The target is a bacterial four helix bundle protein.

Target sequence: MKRDIVERTYSLALRIIKFVKTLPKETSVFVLGRQLVASGTSIAANVEEAQGAFSKDDFIYKMQTAFKEALETNLWLRLIFDAKLSDASELKSLLQESTEIKKILASIVKNSKK

Starting binder sequence: MSYITVKELLDDRGFVVALFYAMGGGMIDEKADEFLKILEKKPDSEKMTFAEIMALAREVDAQFQ

Co-folded model of the target and the binder:
Amino acid sequence: MKRDIVERTYSLALRIIKFVKTLPKETSVFVLGRQLVASGTSIAANVEEAQGAFSKDDFIYKMQTAFKEALETNLWLRLIFDAKLSDASELKSLLQESTEIKKILASIVKNSKK
Amino acid sequence: MSYITVKELLDDRGFVVALFYAMGGGMIDEKADEFLKILEKKPDSEKMTFAEIMALAREVDAQFQ
Repeated sequence: MKRDIVERTYSLALRIIKFVKTLPKETSVFVLGRQLVASGTSIAANVEEAQGAFSKDDFIYKMQTAFKEALETNLWLRLIFDAKLSDASELKSLLQESTEIKKILASIVKNSKK
Repeated sequence: MSYITVKELLDDRGFVVALFYAMGGGMIDEKADEFLKILEKKPDSEKMTFAEIMALAREVDAQFQ
């Protein structure tokens, strides 16, 4: 069974929470990990809220917000990768999944506005 | 709680496509076509809540298993 965006964003959020625990325990890394968790879980929260939207405009707004959070999440993951703060295979997998989720959300927003 | 009329949905294929894109299962154009075909049988003035729209969309999505 193919997973919908609700299931994928929830799974991504859980994976991000677990991944952050594996990062080096330094002050600058802790701040970055906190930002990553905040943005990563916000994707799922906004996608979930969109499922219960009261109107078309509310749906679009929630999906736009989720897209913005996906951009931020992808940025933090790229910084962790480029700064060599993790060499875990999970990081590359998270980069791939967050990029795919970002593209799906972009398409949802684009189609809902036209 | 707000409503969308059947006419508004029939006039906005992009939004219908977005709903099925959010479901992730592929065959998006075919699903949107089936969804719109079902709506064509309803009065244009009929109002649907967003919950009803999502329920119909998921019902259509399930048909393409």

Nothing here has been measured experimentally: all structures and effects on binding are computed predictions.

## Step 1: Tyr21 to Gln

Mutating Tyr21 to Gln, in the binder's second helix, gives a much higher predicted affinity than the starting design. The tyrosine rests against target Ser107, whereas the glutamine hydrogen-bonds to target Ser107 and Asn111 and lies against Ile108. A flexible amide probably suits these polar side chains better than a bulky ring does.

Binder Phe15, Ala22 and Phe50 also gain contacts with target Ser112, Phe59 and Phe54, respectively, although Ala22 loses its backbone hydrogen bond to target Ile5. This variant becomes the template, the design on which further mutations are made.

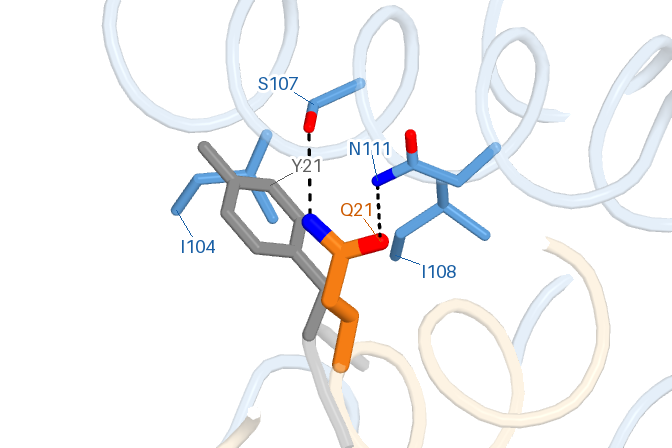
Binder Tyr21 to Gln, with the old side chain in gray, the new one in orange, and target Ile104, Ser107, Ile108 and Asn111 in blue. Here and below, any dashes link polar atoms that lie close in one sampled model; the description keeps to bonds found in a majority of the models.

## Step 2: Ala18 to Trp

With Ala18 to Trp, also in helix 2, the binder comes out far behind the template in the prediction. The alanine nestles against target Ile108, Asn111 and Ser112, while the tryptophan variant cannot be placed reliably on the target. The likely reason is that a space suited to a methyl group cannot hold an indole ring. Ala18 stays.

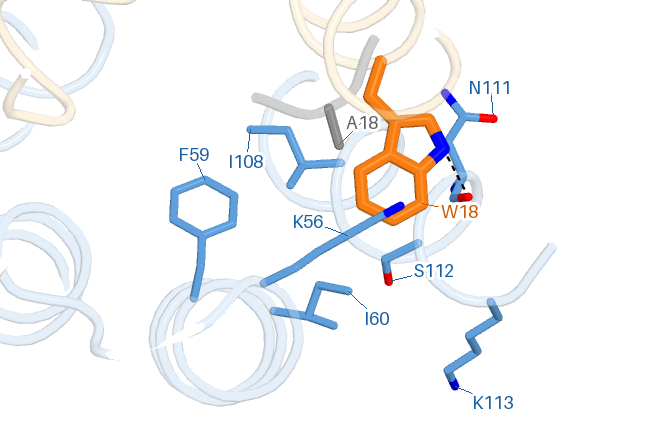
Binder Ala18 to Trp, shown with target residues including Phe59, Ile108, Asn111 and Ser112.

## Step 3: Phe15 to Leu

Changing Phe15 to Leu in helix 2 is expected to make a much weaker binder. In the template, the phenylalanine contacts target Lys56, Phe59 and Ser112, and its backbone hydrogen-bonds to that of Asn111. No dependable binding arrangement emerges with leucine. Hydrophobicity alone seems insufficient here, perhaps because it takes a broad, flat ring to span these residues. The template keeps Phe15.

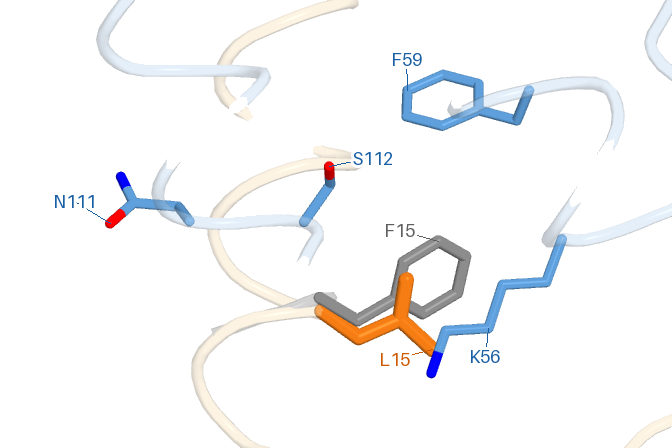
Binder Phe15 to Leu, overlaid on the earlier design's pose beside target Lys56, Phe59, Asn111 and Ser112.

## Step 4: Ile4 to Leu

Ile4 to Leu, in the binder's first strand, comes out ahead in the prediction. Both side chains lie against target Lys56, so the contacts do not explain the gain. Moving the branch point away from the backbone may allow a more comfortable fit along the lysine's hydrocarbon stem. Leu4 joins Gln21 in the template.

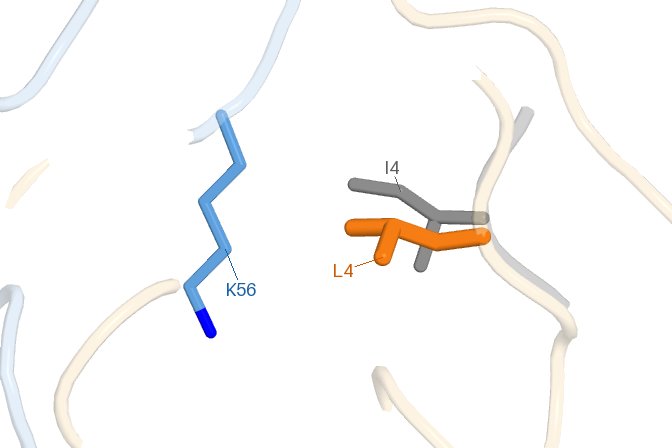
Binder Ile4 to Leu next to target Lys56.

## Step 5: Gly14 to Gln

Predicted affinity is about the same after mutating Gly14 to Gln in helix 2. The glycine only grazes target Asn111 and Ser112, and the glutamine grazes Asn111 alone. Elsewhere, binder Leu4 loses contact with target Lys56, binder Ala18 with target Ile108, and binder Phe15 gives up its backbone hydrogen bond to target Asn111. These losses carry no evident net cost, but with no gain either, Gly14 is retained.

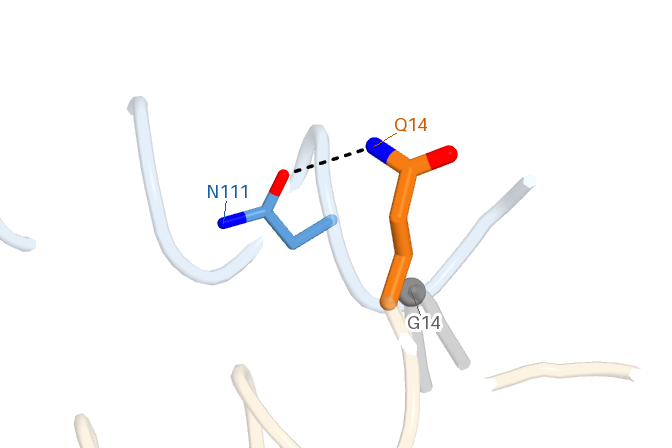
Binder Gly14 to Gln beside target Asn111.

## Step 6: Asp11 to Ser and Arg58 to Pro

Together, Asp11 to Ser in helix 1 and Arg58 to Pro in helix 4 lower predicted affinity sharply. Binder Asp11 only brushes target Lys114, while binder Arg58 hydrogen-bonds to the backbone of target Gln51. Neither replacement keeps a consistent contact with the target. Proline is the likelier culprit, since it removes that bond and tends to disrupt helices, but the step does not separate the mutations. Neither is carried forward.

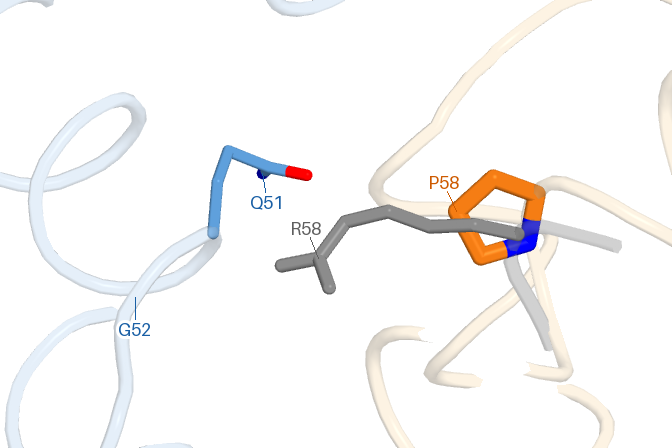
Binder Arg58 to Pro with target Gln51 and Gly52.

## Step 7: Leu19 to Ala and Phe50 to Tyr

The variant combining Leu19 to Ala in helix 2 with Phe50 to Tyr in helix 4 falls far behind in the prediction. Both original residues press against target Phe59. Alanine hardly reaches it, and tyrosine loses it while remaining against the target stretch from Ala53 to Lys56. Binder Phe15 also parts from target Ser112. Poorer burial of the Phe59 ring is a plausible cause, to which either mutation could contribute. The template is unchanged.

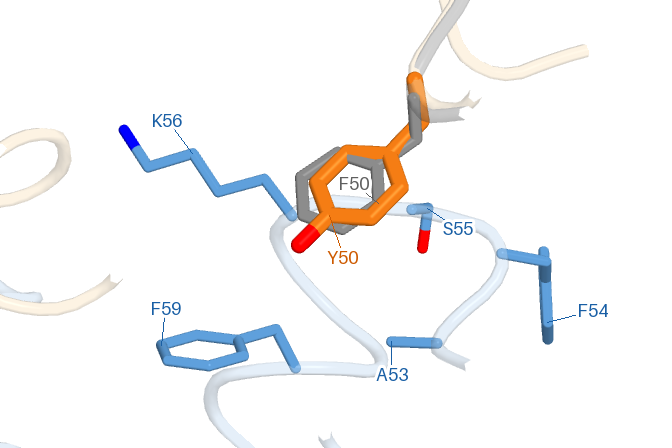
Binder Phe50 to Tyr with target Ala53, Phe54, Ser55, Lys56 and Phe59.

## Step 8: Gly25 to Lys

Gly25 to Lys, in the loop after the binder's helix 2, leaves predicted affinity essentially level. The glycine makes only glancing contact with target Asp4, and the lysine settles against it. Despite the opposite charges, no salt bridge is modelled, and a flexible side chain in a loop may gain little from contact alone. The mutation is not adopted.

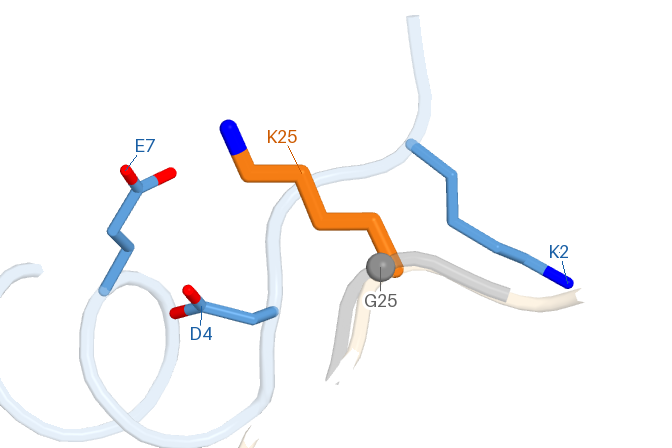
Binder Gly25 to Lys near target Lys2, Asp4 and Glu7.

## Step 9: Phe15 to Asp

A far weaker binder is expected from Phe15 to Asp. The ring that contacts target Lys56, Phe59 and Ser112 is gone, and the model finds no trustworthy placement for the variant. Aspartate could in principle pair with the lysine, but it is short and costly to remove from water, so it probably makes a poor neighbor for Phe59. Phe15 again stays.

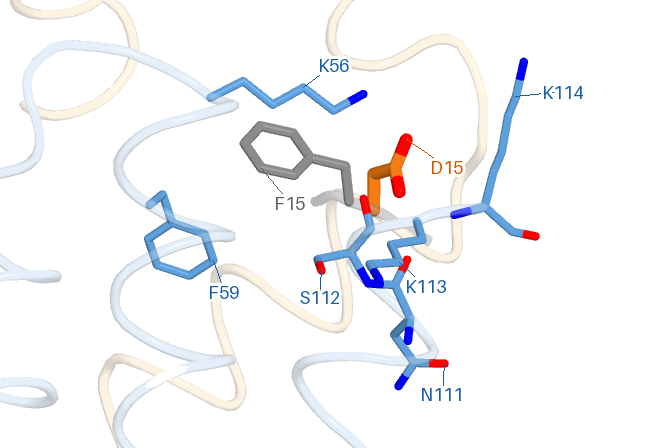
Binder Phe15 to Asp, overlaid on the earlier design's pose, with target residues including Lys56, Phe59, Asn111 and Ser112.

## Step 10: Asp12 to Trp and Gly24 to Tyr

Two binder loop mutations, Asp12 to Trp and Gly24 to Tyr, give a much lower predicted affinity. Asp12 forms a salt bridge with target Lys56 and leans on Lys114; tryptophan touches both lysines but cannot pair with their charge. Gly24 skims target Asp4 and Ile5, whereas tyrosine sits against Asp4. The loss of a polar partner for Lys56, the added bulk or the loss of glycine's backbone freedom could each be responsible. Both mutations are dropped.

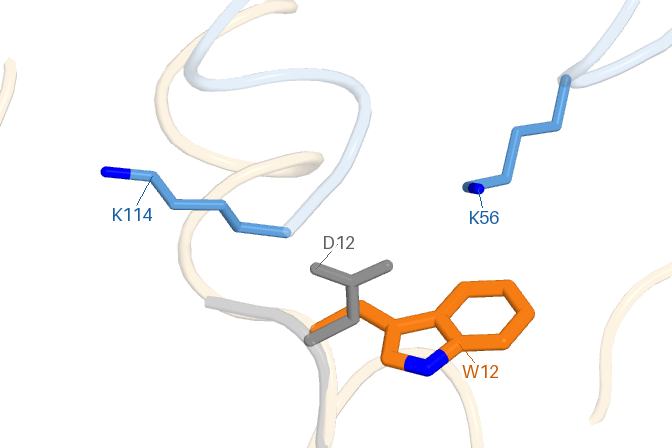
Binder Asp12 to Trp with target Lys56 and Lys114.

## Step 11: Asp12 to Ser and Leu19 to Ala

Pairing Asp12 to Ser with Leu19 to Ala puts the binder far behind the template in the prediction. Serine replaces the salt bridge to target Lys56 with a hydrogen bond and loses target Lys114. Alanine again scarcely reaches target Phe59, and a new contact between binder Val17 and target Asn111 does not compensate. Leu19 to Ala is shared with step 7, which casts suspicion on it, although neither step tests it alone. The template keeps Asp12 and Leu19.

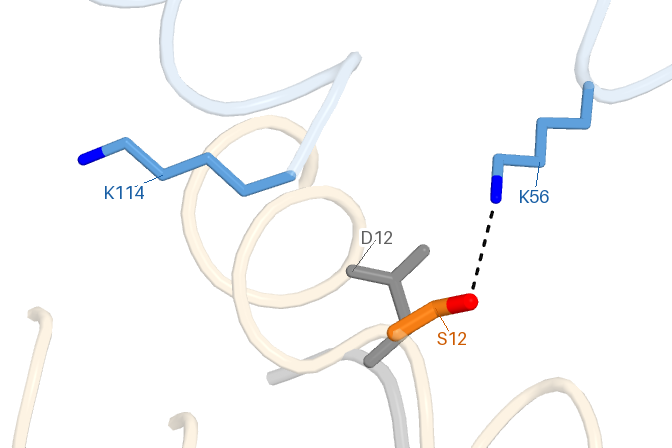
Binder Asp12 to Ser beside target Lys56 and Lys114.

## Step 12: Gln21 to Leu and Met54 to Gln

Predicted affinity is lower with Gln21 to Leu in helix 2 and Met54 to Gln in helix 4. Leucine still contacts target Ser107, Ile108 and Asn111, but its side chain cannot hydrogen-bond. Binder Met54 rests on target Gln51, while its replacement only brushes target Ala50, Gln51 and Phe59.

The neighbors shift too. Binder Ala22 regains its backbone bond to target Ile5 but loses its bond to Gln51 and its contact with Phe59. Binder Val17 picks up target Asn111, and binder Phe15 leaves target Ser112. This partial reversal of step 1 fits a preference for hydrogen bonding at position 21, though position 54 may share the cost. Neither mutation is kept.

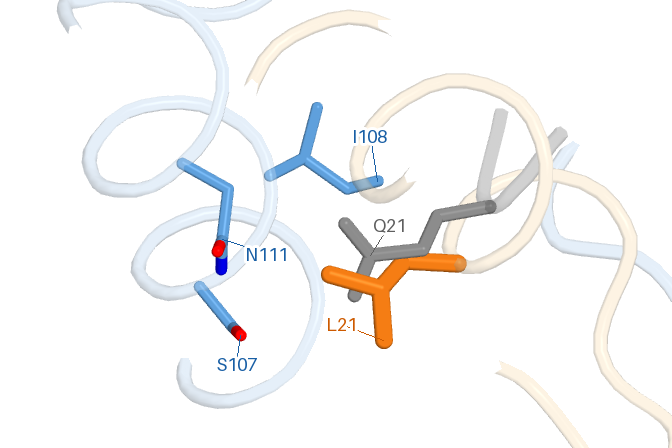
Binder Gln21 to Leu with target Ser107, Ile108 and Asn111.

## Step 13: Met54 to Tyr

Met54 to Tyr on its own is expected to weaken binding greatly. The binder's methionine lies against target Gln51, but with tyrosine the bound arrangement is too uncertain to assign contacts. A rigid ring may be unable to fit where a slender, flexible chain does. Met54 remains in the template.

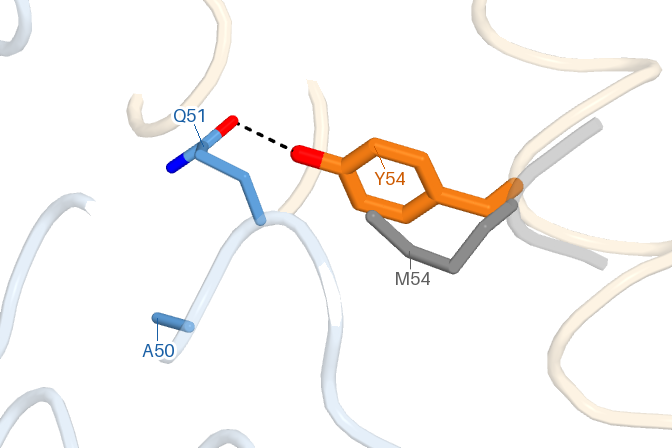
Binder Met54 to Tyr near target Ala50 and Gln51.

## Step 14: Gly14 to Leu

The Gly14 to Leu variant comes out far behind in the prediction. Leucine makes fuller contact with target Asn111 than glycine does, but binder Phe15 loses its backbone bond to that residue and binder Ala18 loses target Ile108. The same losses accompany the tolerated glutamine in step 5, so they cannot by themselves explain the drop. Leucine's branched, nonpolar shape may be harder to accommodate beside Asn111. Gly14 stays.

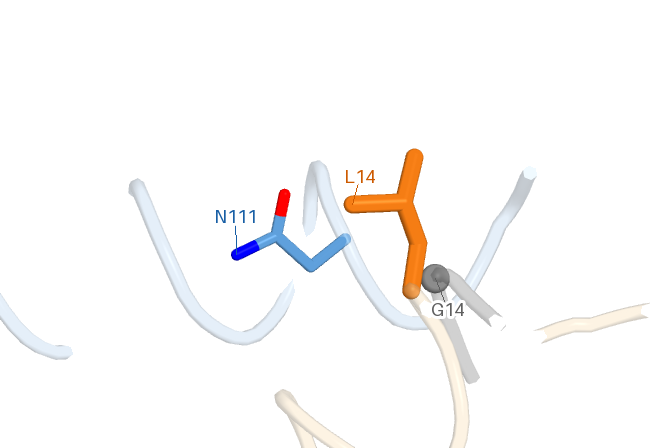
Binder Gly14 to Leu next to target Asn111.

## Step 15: Asp12 to Gln

Mutating binder Asp12 to Gln makes little difference to predicted affinity. The salt bridge with target Lys56 becomes a hydrogen bond, and the contact with target Lys114 disappears. A neutral polar partner for Lys56 therefore seems sufficient, which adds to the suspicion that Leu19 to Ala drives the loss in step 11. The template retains Asp12.

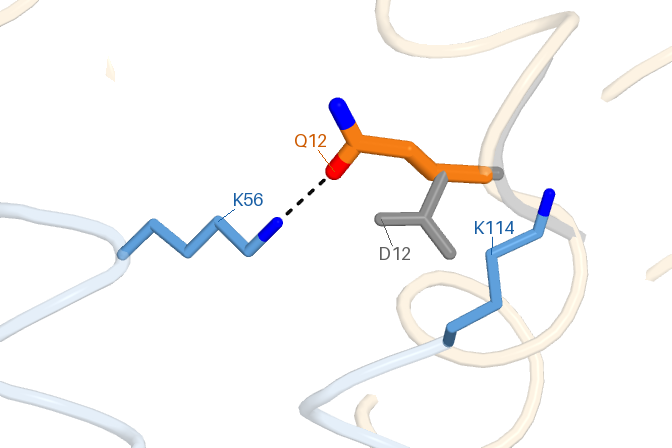
Binder Asp12 to Gln with target Lys56 and Lys114.

## Step 16: Met1 to Ser and Met23 to Ile

With Met1 to Ser at the amino terminus and Met23 to Ile at the end of helix 2, the design is expected to be a stronger binder. Met1 has no lasting target contact, and serine just reaches target Ser55. Position 23 lightly touches target Asp4 and Gln51 both before and after.

The clearest change is at binder Arg58, which adds a hydrogen bond to target Gln51 alongside its bond to that residue's backbone. The benefit may thus be indirect, and it cannot be assigned to either mutation. Both enter the template.

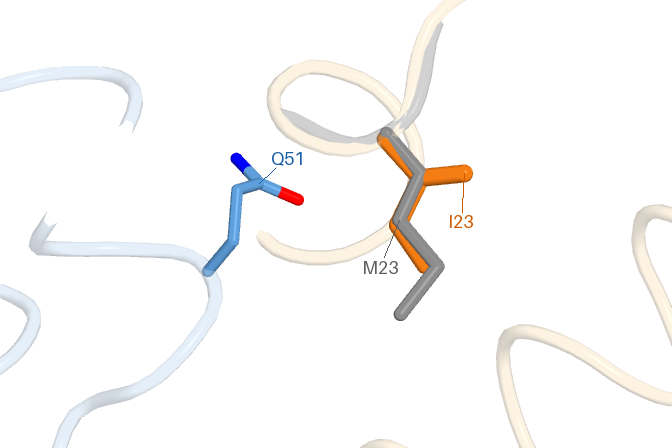
Binder Met23 to Ile beside target Gln51.

## Step 17: Phe15 to His

Against the updated template, Phe15 to His has a much lower predicted affinity. Histidine preserves the contact with target Lys56 and the backbone bond to Asn111, but loses target Phe59 and Ser112. Taken with leucine and aspartate, this suggests that the site needs a ring that is both large and nonpolar. Phe15 is kept.

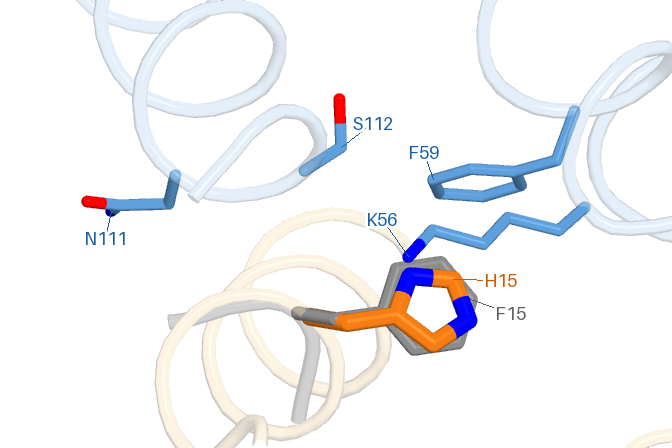
Binder Phe15 to His with target Lys56, Phe59, Asn111 and Ser112.

## Step 18: Asp12 to Gln

Asp12 to Gln, now made in the template carrying Ser1 and Ile23, comes out roughly even in the prediction. Glutamine again trades the salt bridge with target Lys56 for a hydrogen bond, this time staying against Lys114. Binder Arg58 loses its bond to the backbone of target Gln51 without an apparent net penalty. The charge at position 12 looks dispensable in both backgrounds, but removing it brings no advantage, so Asp12 remains.

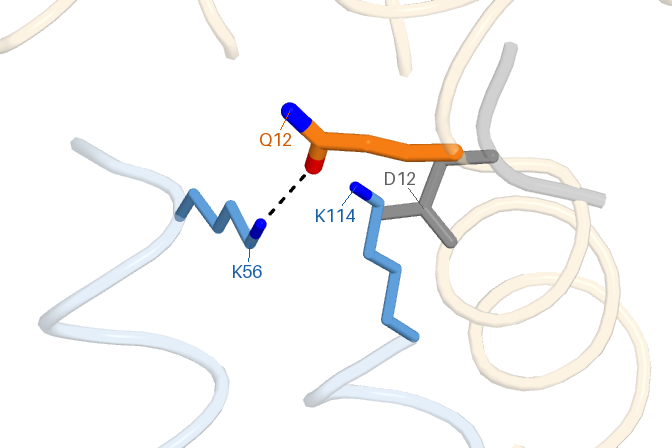
Binder Asp12 to Gln alongside target Lys56 and Lys114.

## The best design and what the predictions favor

The best design overall is the template from step 16, which carries Met1 to Ser, Ile4 to Leu, Tyr21 to Gln and Met23 to Ile. Its predicted affinity is far higher than that of the starting design, and its interface is modelled with confidence.

Final binder sequence: SSYLTVKELLDDRGFVVALFQAIGGGMIDEKADEFLKILEKKPDSEKMTFAEIMALAREVDAQFQ

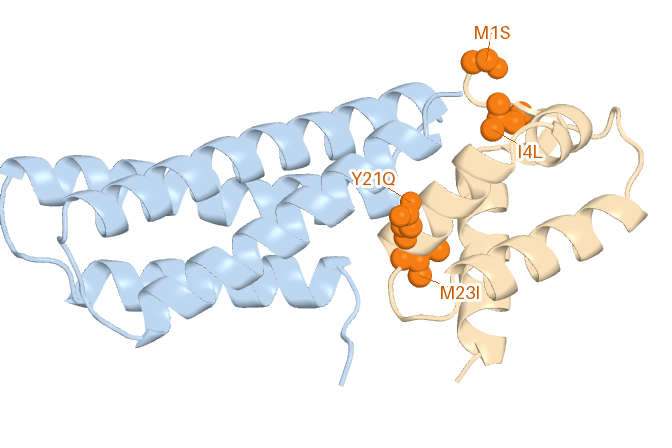
The whole final complex, with the target in pale blue, the binder in pale orange and the side chains that differ from the start as orange spheres.

The predictions favor a binder that surrounds target Phe59 with nonpolar side chains, supplied here by Phe15, Leu19, Ala22 and Phe50. The case is strongest for Phe15, where leucine, aspartate and histidine all fall far behind. Leu19 and Phe50 also look worth preserving, although their evidence comes from paired mutations.

Around this patch, the predictions favor polar partners for the target's polar groups. Binder Gln21, which hydrogen-bonds to target Ser107 and Asn111, gives the largest gain. Target Lys56 is served by leucine at binder position 4 and by either aspartate or glutamine at position 12. Target Gln51 is engaged by binder Met54, Arg58 and the backbone of Ala22.

Small residues are favored where the binder's helix 2 approaches target Asn111: alanine at position 18, and glycine at position 14, where glutamine is also tolerated. The predictions argue against tryptophan at 18, leucine at 14 and tyrosine at 54. With less certainty, because each comes with another mutation, they also argue against proline at 58 and bulky aromatics at loop positions 12 and 24.